Biochemist: The target is a bacterial DUF4258 domain-containing protein: MPHFDFIWTPENIAHILEHGVSLEEAEDVVCFPDFTSTNSRNGRKLAYGEAATGKYLKVVYEFVDEITIYVVTAFEPEPEF

The starting nanobody, numbered sequentially along its chain, is: QVQLVESGGGLVQPGGSLRLSCAASGFSSEEFSSAILGWFRQAPGQGLEAVAAIQGDGSSTYYADSVKGRFTISRDNSKNTLYLQMNSLRAEDTAVYYCAAFVPSRSRLRGYLEYWGQGTLVTVSS

In silico complex, binder last:
């Protein structure tokens, strides 16, 4: 079972709430993603998956250390055609 | 029970000021002082906007670009109260303003408990 510690701040809370994403929903997707990728330029990670609430999310995050995560933003992605 | 109650909303002319308060009850002093607190607003027909947020000890704040220099968030942990000083108000500040608290969960390894007030209406109109 992966164990992550999440850092929540005034700024990142504000960003995800404006997208209609709760802290718990973002944590769900980071912990149990369908898939992930990495932006090689800035080290940011991308997680895609379904939160327990049924929302399908894209979560942008960074590792601060081996188990500590800072969520940069999260939102429901546009469908791809 | 945990409750957040906003006050201080009303009708004000452009250029005016209002001070919003959010009284928290049902929190221990440790719960309140560890919580990240925020003001959010929603105008008719629009999504929720984050206005300002503040760390438990006041060391870090966030402001939306639209309110920087005009609004000041503050908290008084001895009174379990969150404030928003709104100066130089504009018509686009018209919205229902909500107080929110994000409290670390003591019984879980991760996650926060989210609490929301009922909202207070601010109308900026000439």
């Amino acid at each position: 079972m992966p164990h992550f510690d999440f850092i929540w701040t005034p700024e990142n809370i504000a960003h995800i709430l404006e997208h209609g994403v709760s802290l718990e929903e973002a944590e769900d997707v980071v912990c149990f993603p369908d898939f992930t990728s990495t932006n090689s330029r800035n080290g940011r990670k991308l997680a895609y998956g379904e939160a327990a609430t049924g929302k399908y999310l894209k979560v942008v995050y960074e590792f601060v250390d081996e188990i500590t995560i800072y969520v940069v933003t999260a939102f429901e992605p546009e469908p791809e055609f | 029970q945990v409750q957040l109650v906003e006050s201080g909303g009303g009708l004000v002319q452009p250029g005016g000021s209002l001070r919003l308060s959010c009284a928290a009850s049902g929190f221990s002093s440790e719960e309140f002082s560890s919580a990240i607190l925020g003001w959010f607003r929603q105008a008719p027909g629009q999504g929720l906007e984050a206005v300002a947020a503040i760390q438990g000890d006041g060391s870090s704040t966030y402001y939306a670009d639209s309110v920087k220099g005009r609004f000041t968030i503050s908290r008084d942990n001895s009174k379990n109260t969150l404030y928003l000083q709104m100066n130089s108000l504009r018509a686009e500040d018209t919205a229902v303003y909500y107080c929110a608290a994000f409290v670390p969960s003591r019984s879980r390894l991760r996650g926060y408990l989210e609490y929301w007030g009922q909202g207070t209406l601010v109308t900026v109109s000439s």

Structural biologist: All the structures and outcomes here are computed predictions, untested by experiment.

Biochemist: What does Y62N do? The binder's Tyr62, in CDR2, rests against Pro10, Glu11 and Ala14 of a target helix.

Structural biologist: It scores far below the starting design, and the nanobody can't be placed with confidence. Asparagine probably cannot cover that helix surface as the aromatic ring does.

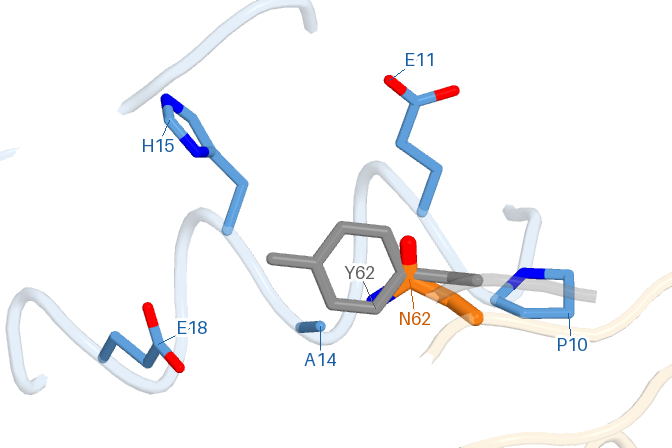
Y62N near target Pro10, Glu11 and Ala14, with the old side chain gray, the new one orange and target residues blue. Here and below, any dashes link polar atoms that lie close in one sampled model; the text counts only contacts that most of the models share.

Biochemist: And R110G+G111S, in CDR3? Arg110 forms a salt bridge with target Asp28, while Gly111 grazes target Glu27.

Structural biologist: This variant comes out ahead in the prediction and becomes the working design. Gly110 makes a backbone-to-backbone hydrogen bond with target Phe6, and both Ser111 and the binder's Tyr112 backbone hydrogen-bond to Glu27. Binder Arg108 takes over the bridge to Asp28. Glycine may let the loop settle closer, though either mutation could be responsible.

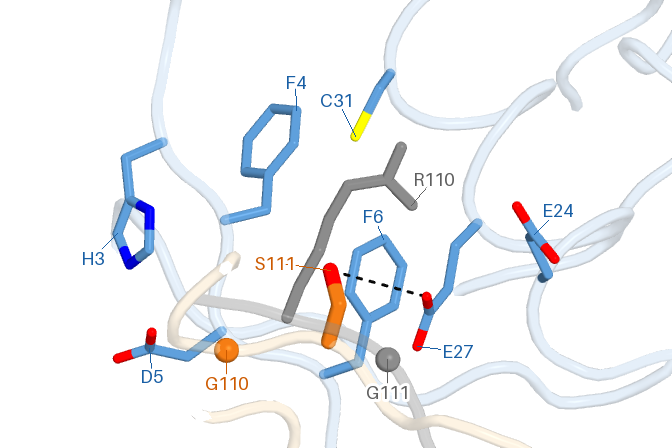
R110G+G111S beside target Phe6 and Glu27.

Biochemist: How about R108K+Y112F? Arg108 pairs with target Asp28, and Tyr112 lies against target Trp8 and Leu23 while bonding to Glu27.

Structural biologist: It is predicted to bind worse than the working design. Lys108 finds no lasting contact, and Phe112 keeps the packing but loses the backbone bond. Those missing polar links may explain why such conservative changes cost something.

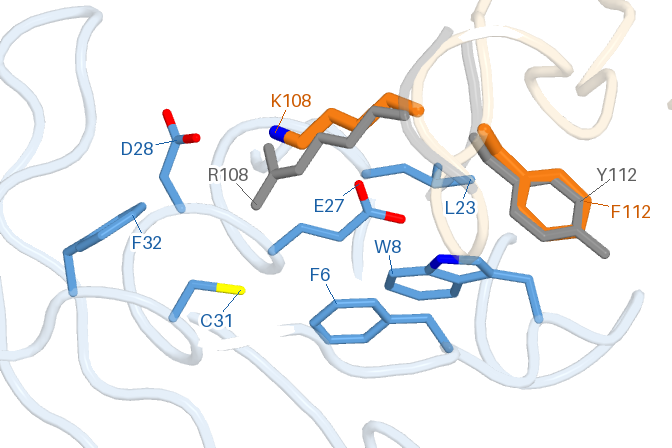
R108K+Y112F with target Trp8, Leu23, Glu27 and Asp28.

Biochemist: Take A53L+S60V+Y62R+G110E. In CDR2, Ala53 meets target Pro10, Ser60 brushes it and Tyr62 covers its helix. Gly110 bonds to target Phe6.

Structural biologist: That falls far behind in the prediction. Leu53 also reaches target Ile13, Val60 sits against Pro10, and Arg62 adds a salt bridge to target Glu11. But the nanobody shifts and Glu110 has no steady partner. The binder also loses its Ile36 contact with target Trp8, the Arg108 bridge and the Tyr112 backbone bond, which apparently outweighs the gains.

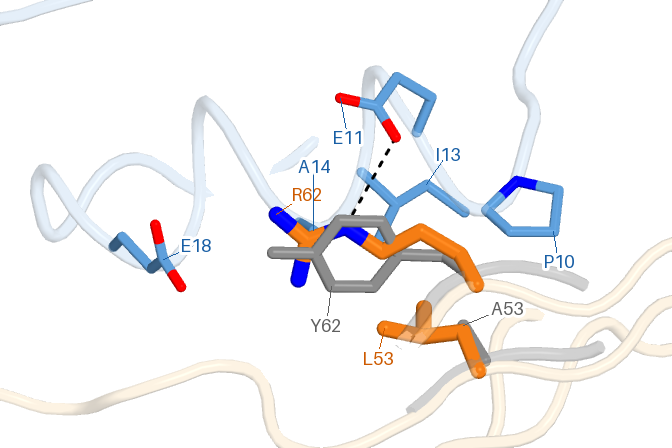
A53L+Y62R near target Pro10, Glu11 and Ile13.

Biochemist: What about Y62V+E114I? Tyr62 lies on the target helix, and Glu114 in CDR3 touches target Ser22 and hydrogen-bonds to the backbone of target Leu23.

Structural biologist: Predicted binding is much worse, with no reliable arrangement of the complex. Valine lacks the broad ring and isoleucine's side chain cannot accept a hydrogen bond, so both changes could contribute.

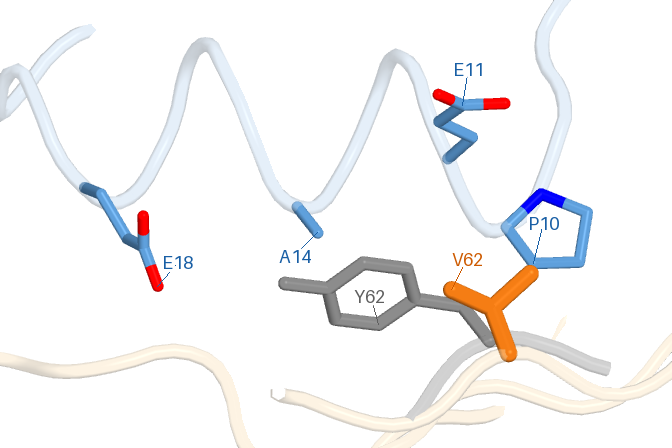
Y62V laid onto the earlier design's pose, beside target Pro10, Glu11 and Ala14.

Biochemist: Now F102M+R108Y+L109I+S111F, all in CDR3. On the target, Phe102 contacts Ile13, Leu17 and Leu23, Arg108 pairs with Asp28, the Leu109 backbone bonds to His3, and Ser111 bonds to Glu27.

Structural biologist: It scores far below the working design. Met102 misses Leu17 and Tyr108 holds nothing steadily. Ile109 leans on His3, Phe111 spreads over target Phe6, Glu27 and Cys31, and binder Phe40 gains target Ala14. The extra packing seems a poor exchange for the polar bonds and the ring at 102.

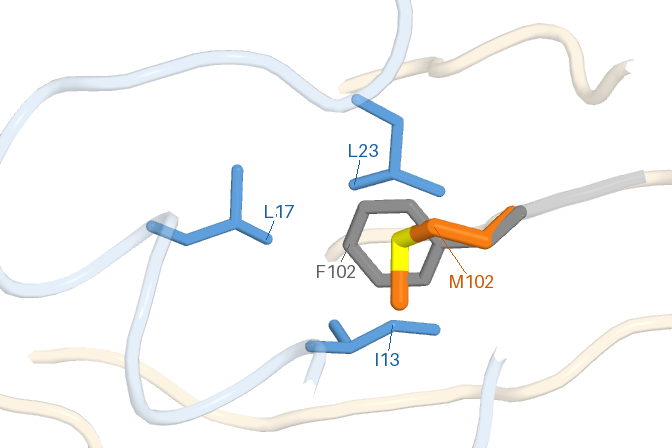
F102M among target Ile13, Leu17 and Leu23.

Biochemist: And Q55F+S60N+F102L+S111Y? Gln55 in CDR2 touches target Pro10, as Ser60 does lightly. Phe102 covers the target's hydrophobic patch, and Ser111 bonds to target Glu27.

Structural biologist: The prediction puts it far behind. Its placement is too uncertain to read contacts from, so I can't single out a mutation.

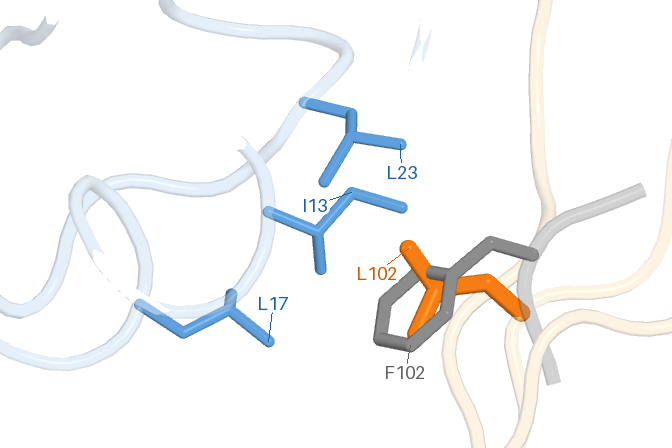
F102L with target Ile13, Leu17 and Leu23.

Biochemist: What happens with L109D+G110L+S111G+Y112F? The old residues hydrogen-bond to target His3, Phe6 and Glu27, and Tyr112 also covers target Trp8 and Leu23.

Structural biologist: It is predicted to bind much worse. Asp109 has no stable contact, Leu110 and Gly111 only skim Glu27, and the binder's Arg108 bridge goes. Phe112 still meets Trp8 and Leu23, which suggests that this packing alone cannot make up for the loop's lost bonds.

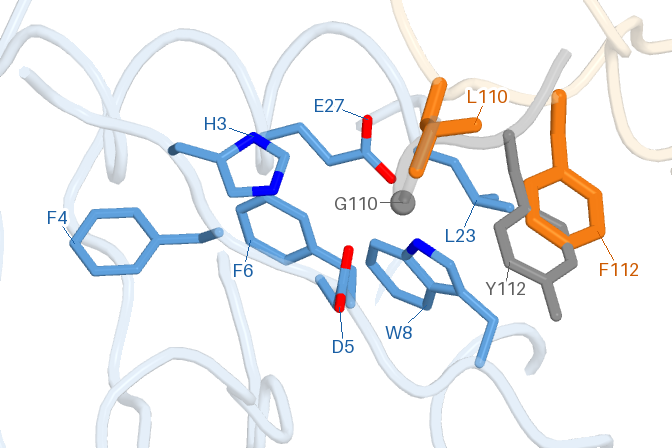
G110L+Y112F near target Phe6, Trp8, Leu23 and Glu27.

Biochemist: How does Q55V fare alone? Gln55 sits against target Pro10.

Structural biologist: It scores far below the working design. Val55 still touches Pro10, and binder Glu114 gains packing with target Leu23, so the contacts don't explain the drop.

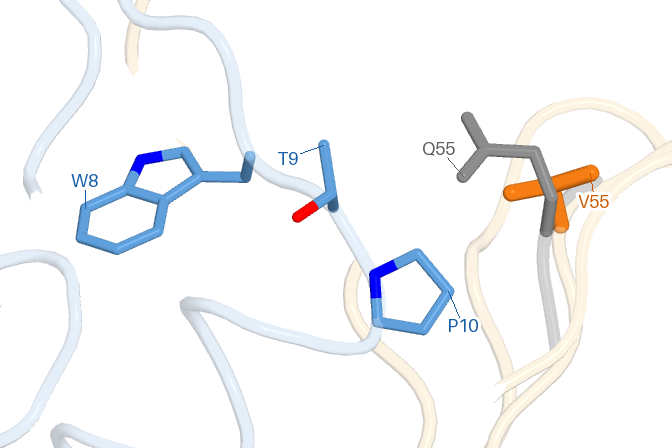
Q55V beside target Trp8, Thr9 and Pro10.

Biochemist: Consider I36F+Y62H+L109F+G110R. Ile36 in CDR1 nestles among target Trp8, Thr9, Pro10 and Ile13. Tyr62 covers the helix, and Leu109 and Gly110 bond to target His3 and Phe6.

Structural biologist: This one comes out far behind, without a dependable model of the complex. Phenylalanine might crowd the space around position 36, but the other mutations could matter just as much.

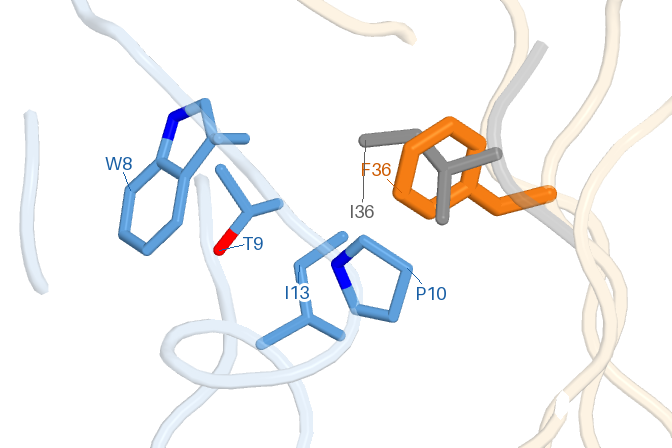
I36F among target Trp8, Thr9, Pro10 and Ile13.

Biochemist: And L109P? Leu109 has that backbone hydrogen bond to target His3.

Structural biologist: It scores above the working design and replaces it. Pro109 only brushes target His3, Phe4 and Asp5, while the binder loses the Arg108 bridge to target Asp28 and the Glu114 contact with target Ser22. Contacts don't account for the gain. Proline restricts the backbone, so perhaps it steadies a useful loop shape.

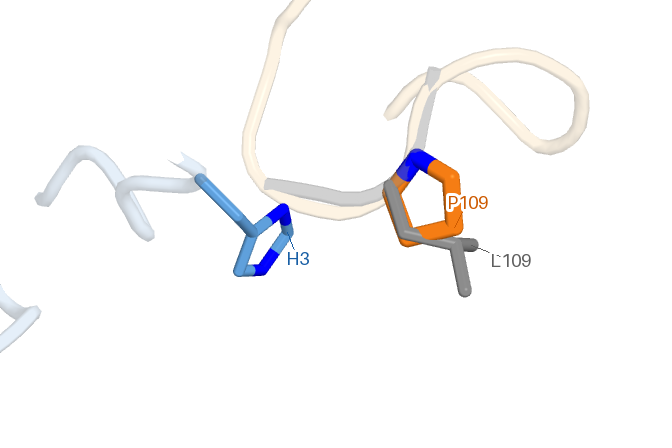
L109P next to target His3.

Biochemist: What about I54Y+Q55L, in CDR2? Ile54 grazes target Pro10, and Gln55 rests on it.

Structural biologist: The pair is predicted to bind much worse, and no trustworthy placement emerges. Another hydrophobic residue at 55 may be the trouble, though the bulky Tyr54 could be too.

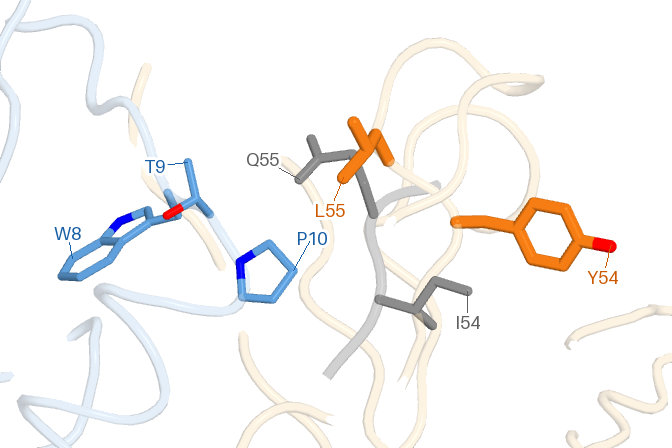
I54Y+Q55L near target Trp8, Thr9 and Pro10.

Biochemist: Then R108H? Arg108 now makes only glancing contact with target Glu24.

Structural biologist: It comes out behind in the prediction. His108 has no steady partner, although binder Glu114 regains target Ser22. Arginine's charge and reach may suit this acidic stretch of the target even without a fixed salt bridge.

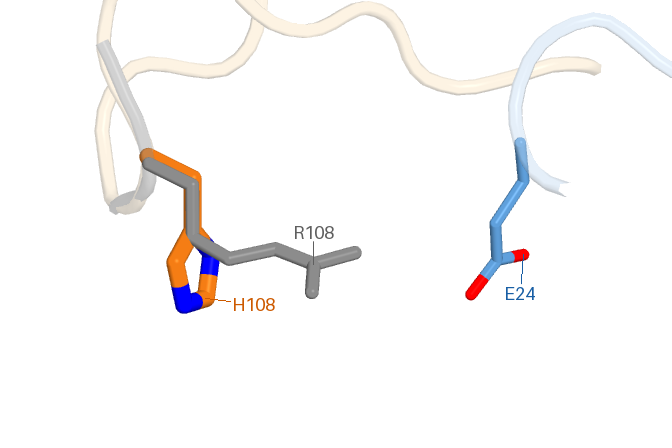
R108H beside target Glu24.

Biochemist: And P109S, where Pro109 lightly touches target His3, Phe4 and Asp5?

Structural biologist: That scores below the working design. Serine makes the same faint contacts, which supports the idea that proline helps through loop shape.

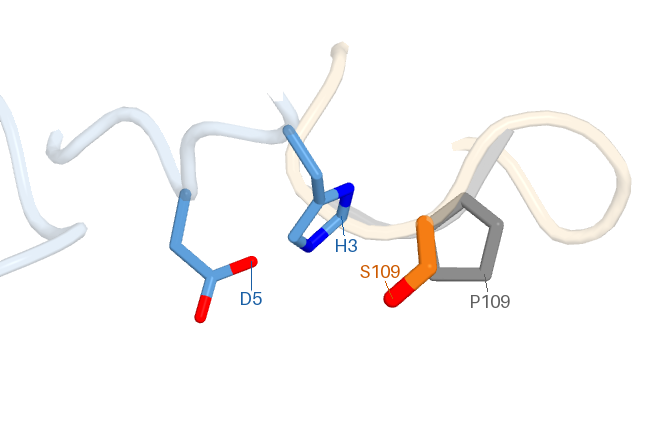
P109S with target His3 and Asp5.

Biochemist: How about Q55G+S111G? Gln55 contacts target Pro10, and Ser111 hydrogen-bonds to target Glu27.

Structural biologist: The prediction is about level, so the working design stays. Gly55 just skims Pro10, and Gly111 skims target Phe6 and Glu27. Binder Arg108 gains a salt bridge to Glu27 and binder Glu114 touches target Ser22, possibly compensating for the missing side chains.

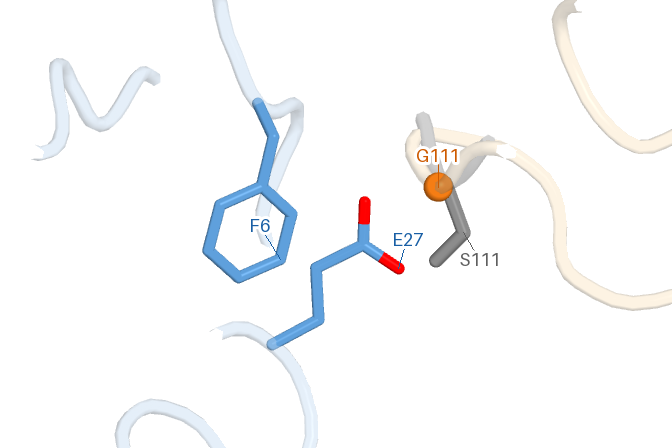
S111G near target Phe6 and Glu27.

Biochemist: What does Y62R+F102E do? Tyr62 covers target Pro10, Glu11 and Ala14, and Phe102 covers target Ile13, Leu17 and Leu23.

Structural biologist: It scores far below the working design, and the binding position is left uncertain. Both rings give way to charges, and burying glutamate against hydrophobic residues would probably be costly.

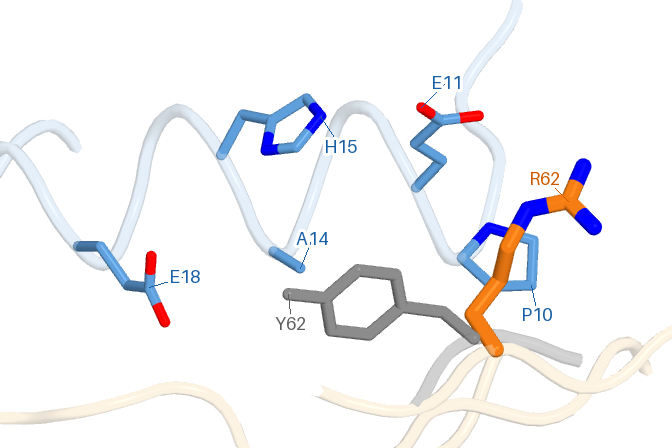
Y62R laid onto the earlier design's pose, near target Pro10, Glu11 and Ala14.

Biochemist: Take Q55N+S60D+S107T+Y112W. Gln55 meets target Pro10, Ser60 brushes it, and Ser107 in CDR3 has no steady contact. Tyr112 lies on target Trp8 and Leu23, its backbone bonded to target Glu27.

Structural biologist: This is predicted to bind better and becomes the working design. Trp112 keeps those contacts and adds a hydrogen bond to the backbone of target Phe6. Asn55 and Asp60 both rest against Pro10, Thr107 stays free, and binder Glu114 regains target Ser22. Tryptophan's large ring and NH donor plausibly help, but no variant isolates that mutation.

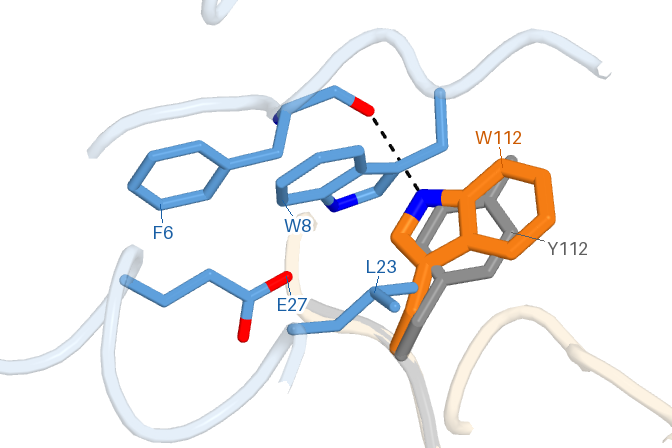
Y112W with target Phe6, Trp8, Leu23 and Glu27.

Biochemist: And A53P+Y62V+F102Y+S111T? Ala53 touches target Pro10, Tyr62 the helix and Phe102 the hydrophobic patch, while Ser111 now only grazes target Glu27.

Structural biologist: It lands far behind in the prediction. Pro53 and Tyr102 keep the old contacts and Thr111 meets target Phe6 and Glu27, but Val62 no longer reaches target Ala14. Reduced helix coverage may contribute, as might backbone strain from proline or a hydroxyl in the hydrophobic patch.

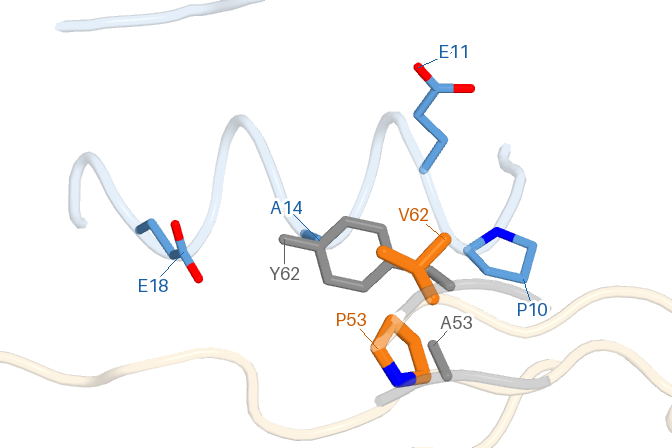
A53P+Y62V beside target Pro10, Glu11 and Ala14.

Biochemist: What about I36R? Ile36 sits among target Trp8, Thr9, Pro10 and Ile13.

Structural biologist: Predicted binding is worse. Arg36 hydrogen-bonds to the Trp8 backbone and still touches Ile13, but gives up Thr9 and Pro10. A compact hydrophobic fit seems to be worth more here than the new bond.

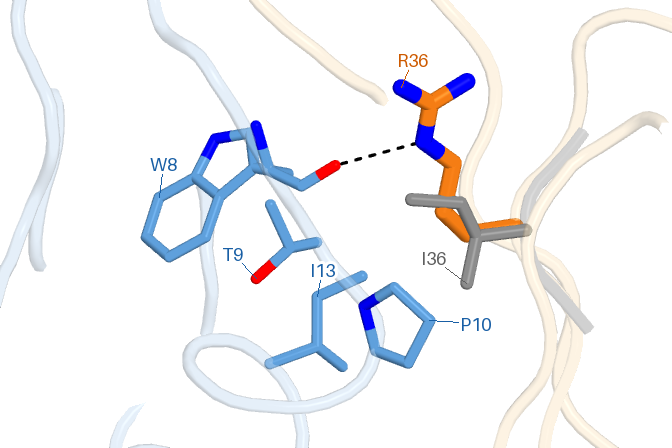
I36R among target Trp8, Thr9, Pro10 and Ile13.

Biochemist: So which design is best overall?

Structural biologist: The one carrying Q55N+S60D+S107T+L109P+R110G+G111S+Y112W. It scores far above the starting design, with a confidently predicted interface. Its sequence is: QVQLVESGGGLVQPGGSLRLSCAASGFSSEEFSSAILGWFRQAPGQGLEAVAAINGDGSDTYYADSVKGRFTISRDNSKNTLYLQMNSLRAEDTAVYYCAAFVPSRTRPGSWLEYWGQGTLVTVSS

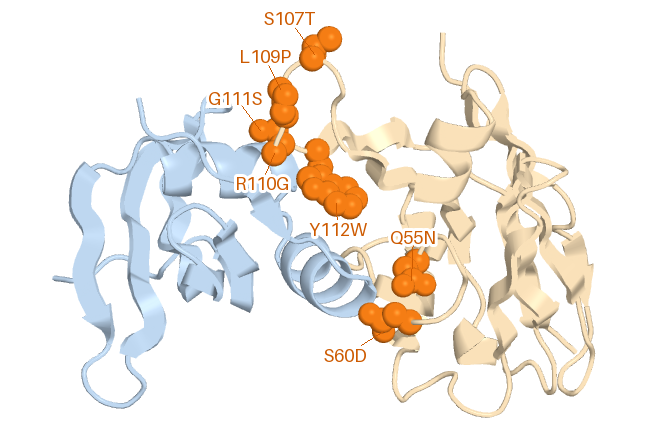
The whole final complex, with the target pale blue, the binder pale orange and side chains that differ from the start as orange spheres.

Biochemist: What does this target want from a binder?

Structural biologist: The predictions favor hydrophobic and aromatic cover for its helices. That means binder Ile36 around target Trp8 to Ile13, Tyr62 over target Pro10, Glu11 and Ala14, and Phe102 on target Ile13, Leu17 and Leu23. Every variant changing one of these falls behind, though Phe102 is never changed alone. The unchanged framework joins in, with Phe40 and Trp116 on target Leu17, and Ala50 on target Ala14 and Glu18. Around target Pro10, small or polar binder residues are favored, namely Ala53, Asn55 and Asp60.

In CDR3, the predictions favor Pro109, probably for shape, and Gly110 for its backbone bond to target Phe6. Trp112 combines packing on target Trp8 and Leu23 with hydrogen bonds, Glu114 bonds to the Leu23 backbone, and Arg108 stays near the target's acidic residues.

They argue against replacing the rings at binder positions 62 and 102, putting arginine at 36, using hydrophobic side chains at 55, or adding bulk at 110 and 111, although much of that evidence comes from combined mutations. An added salt bridge or hydrogen bond is no assurance of better predicted binding when the existing fit is lost.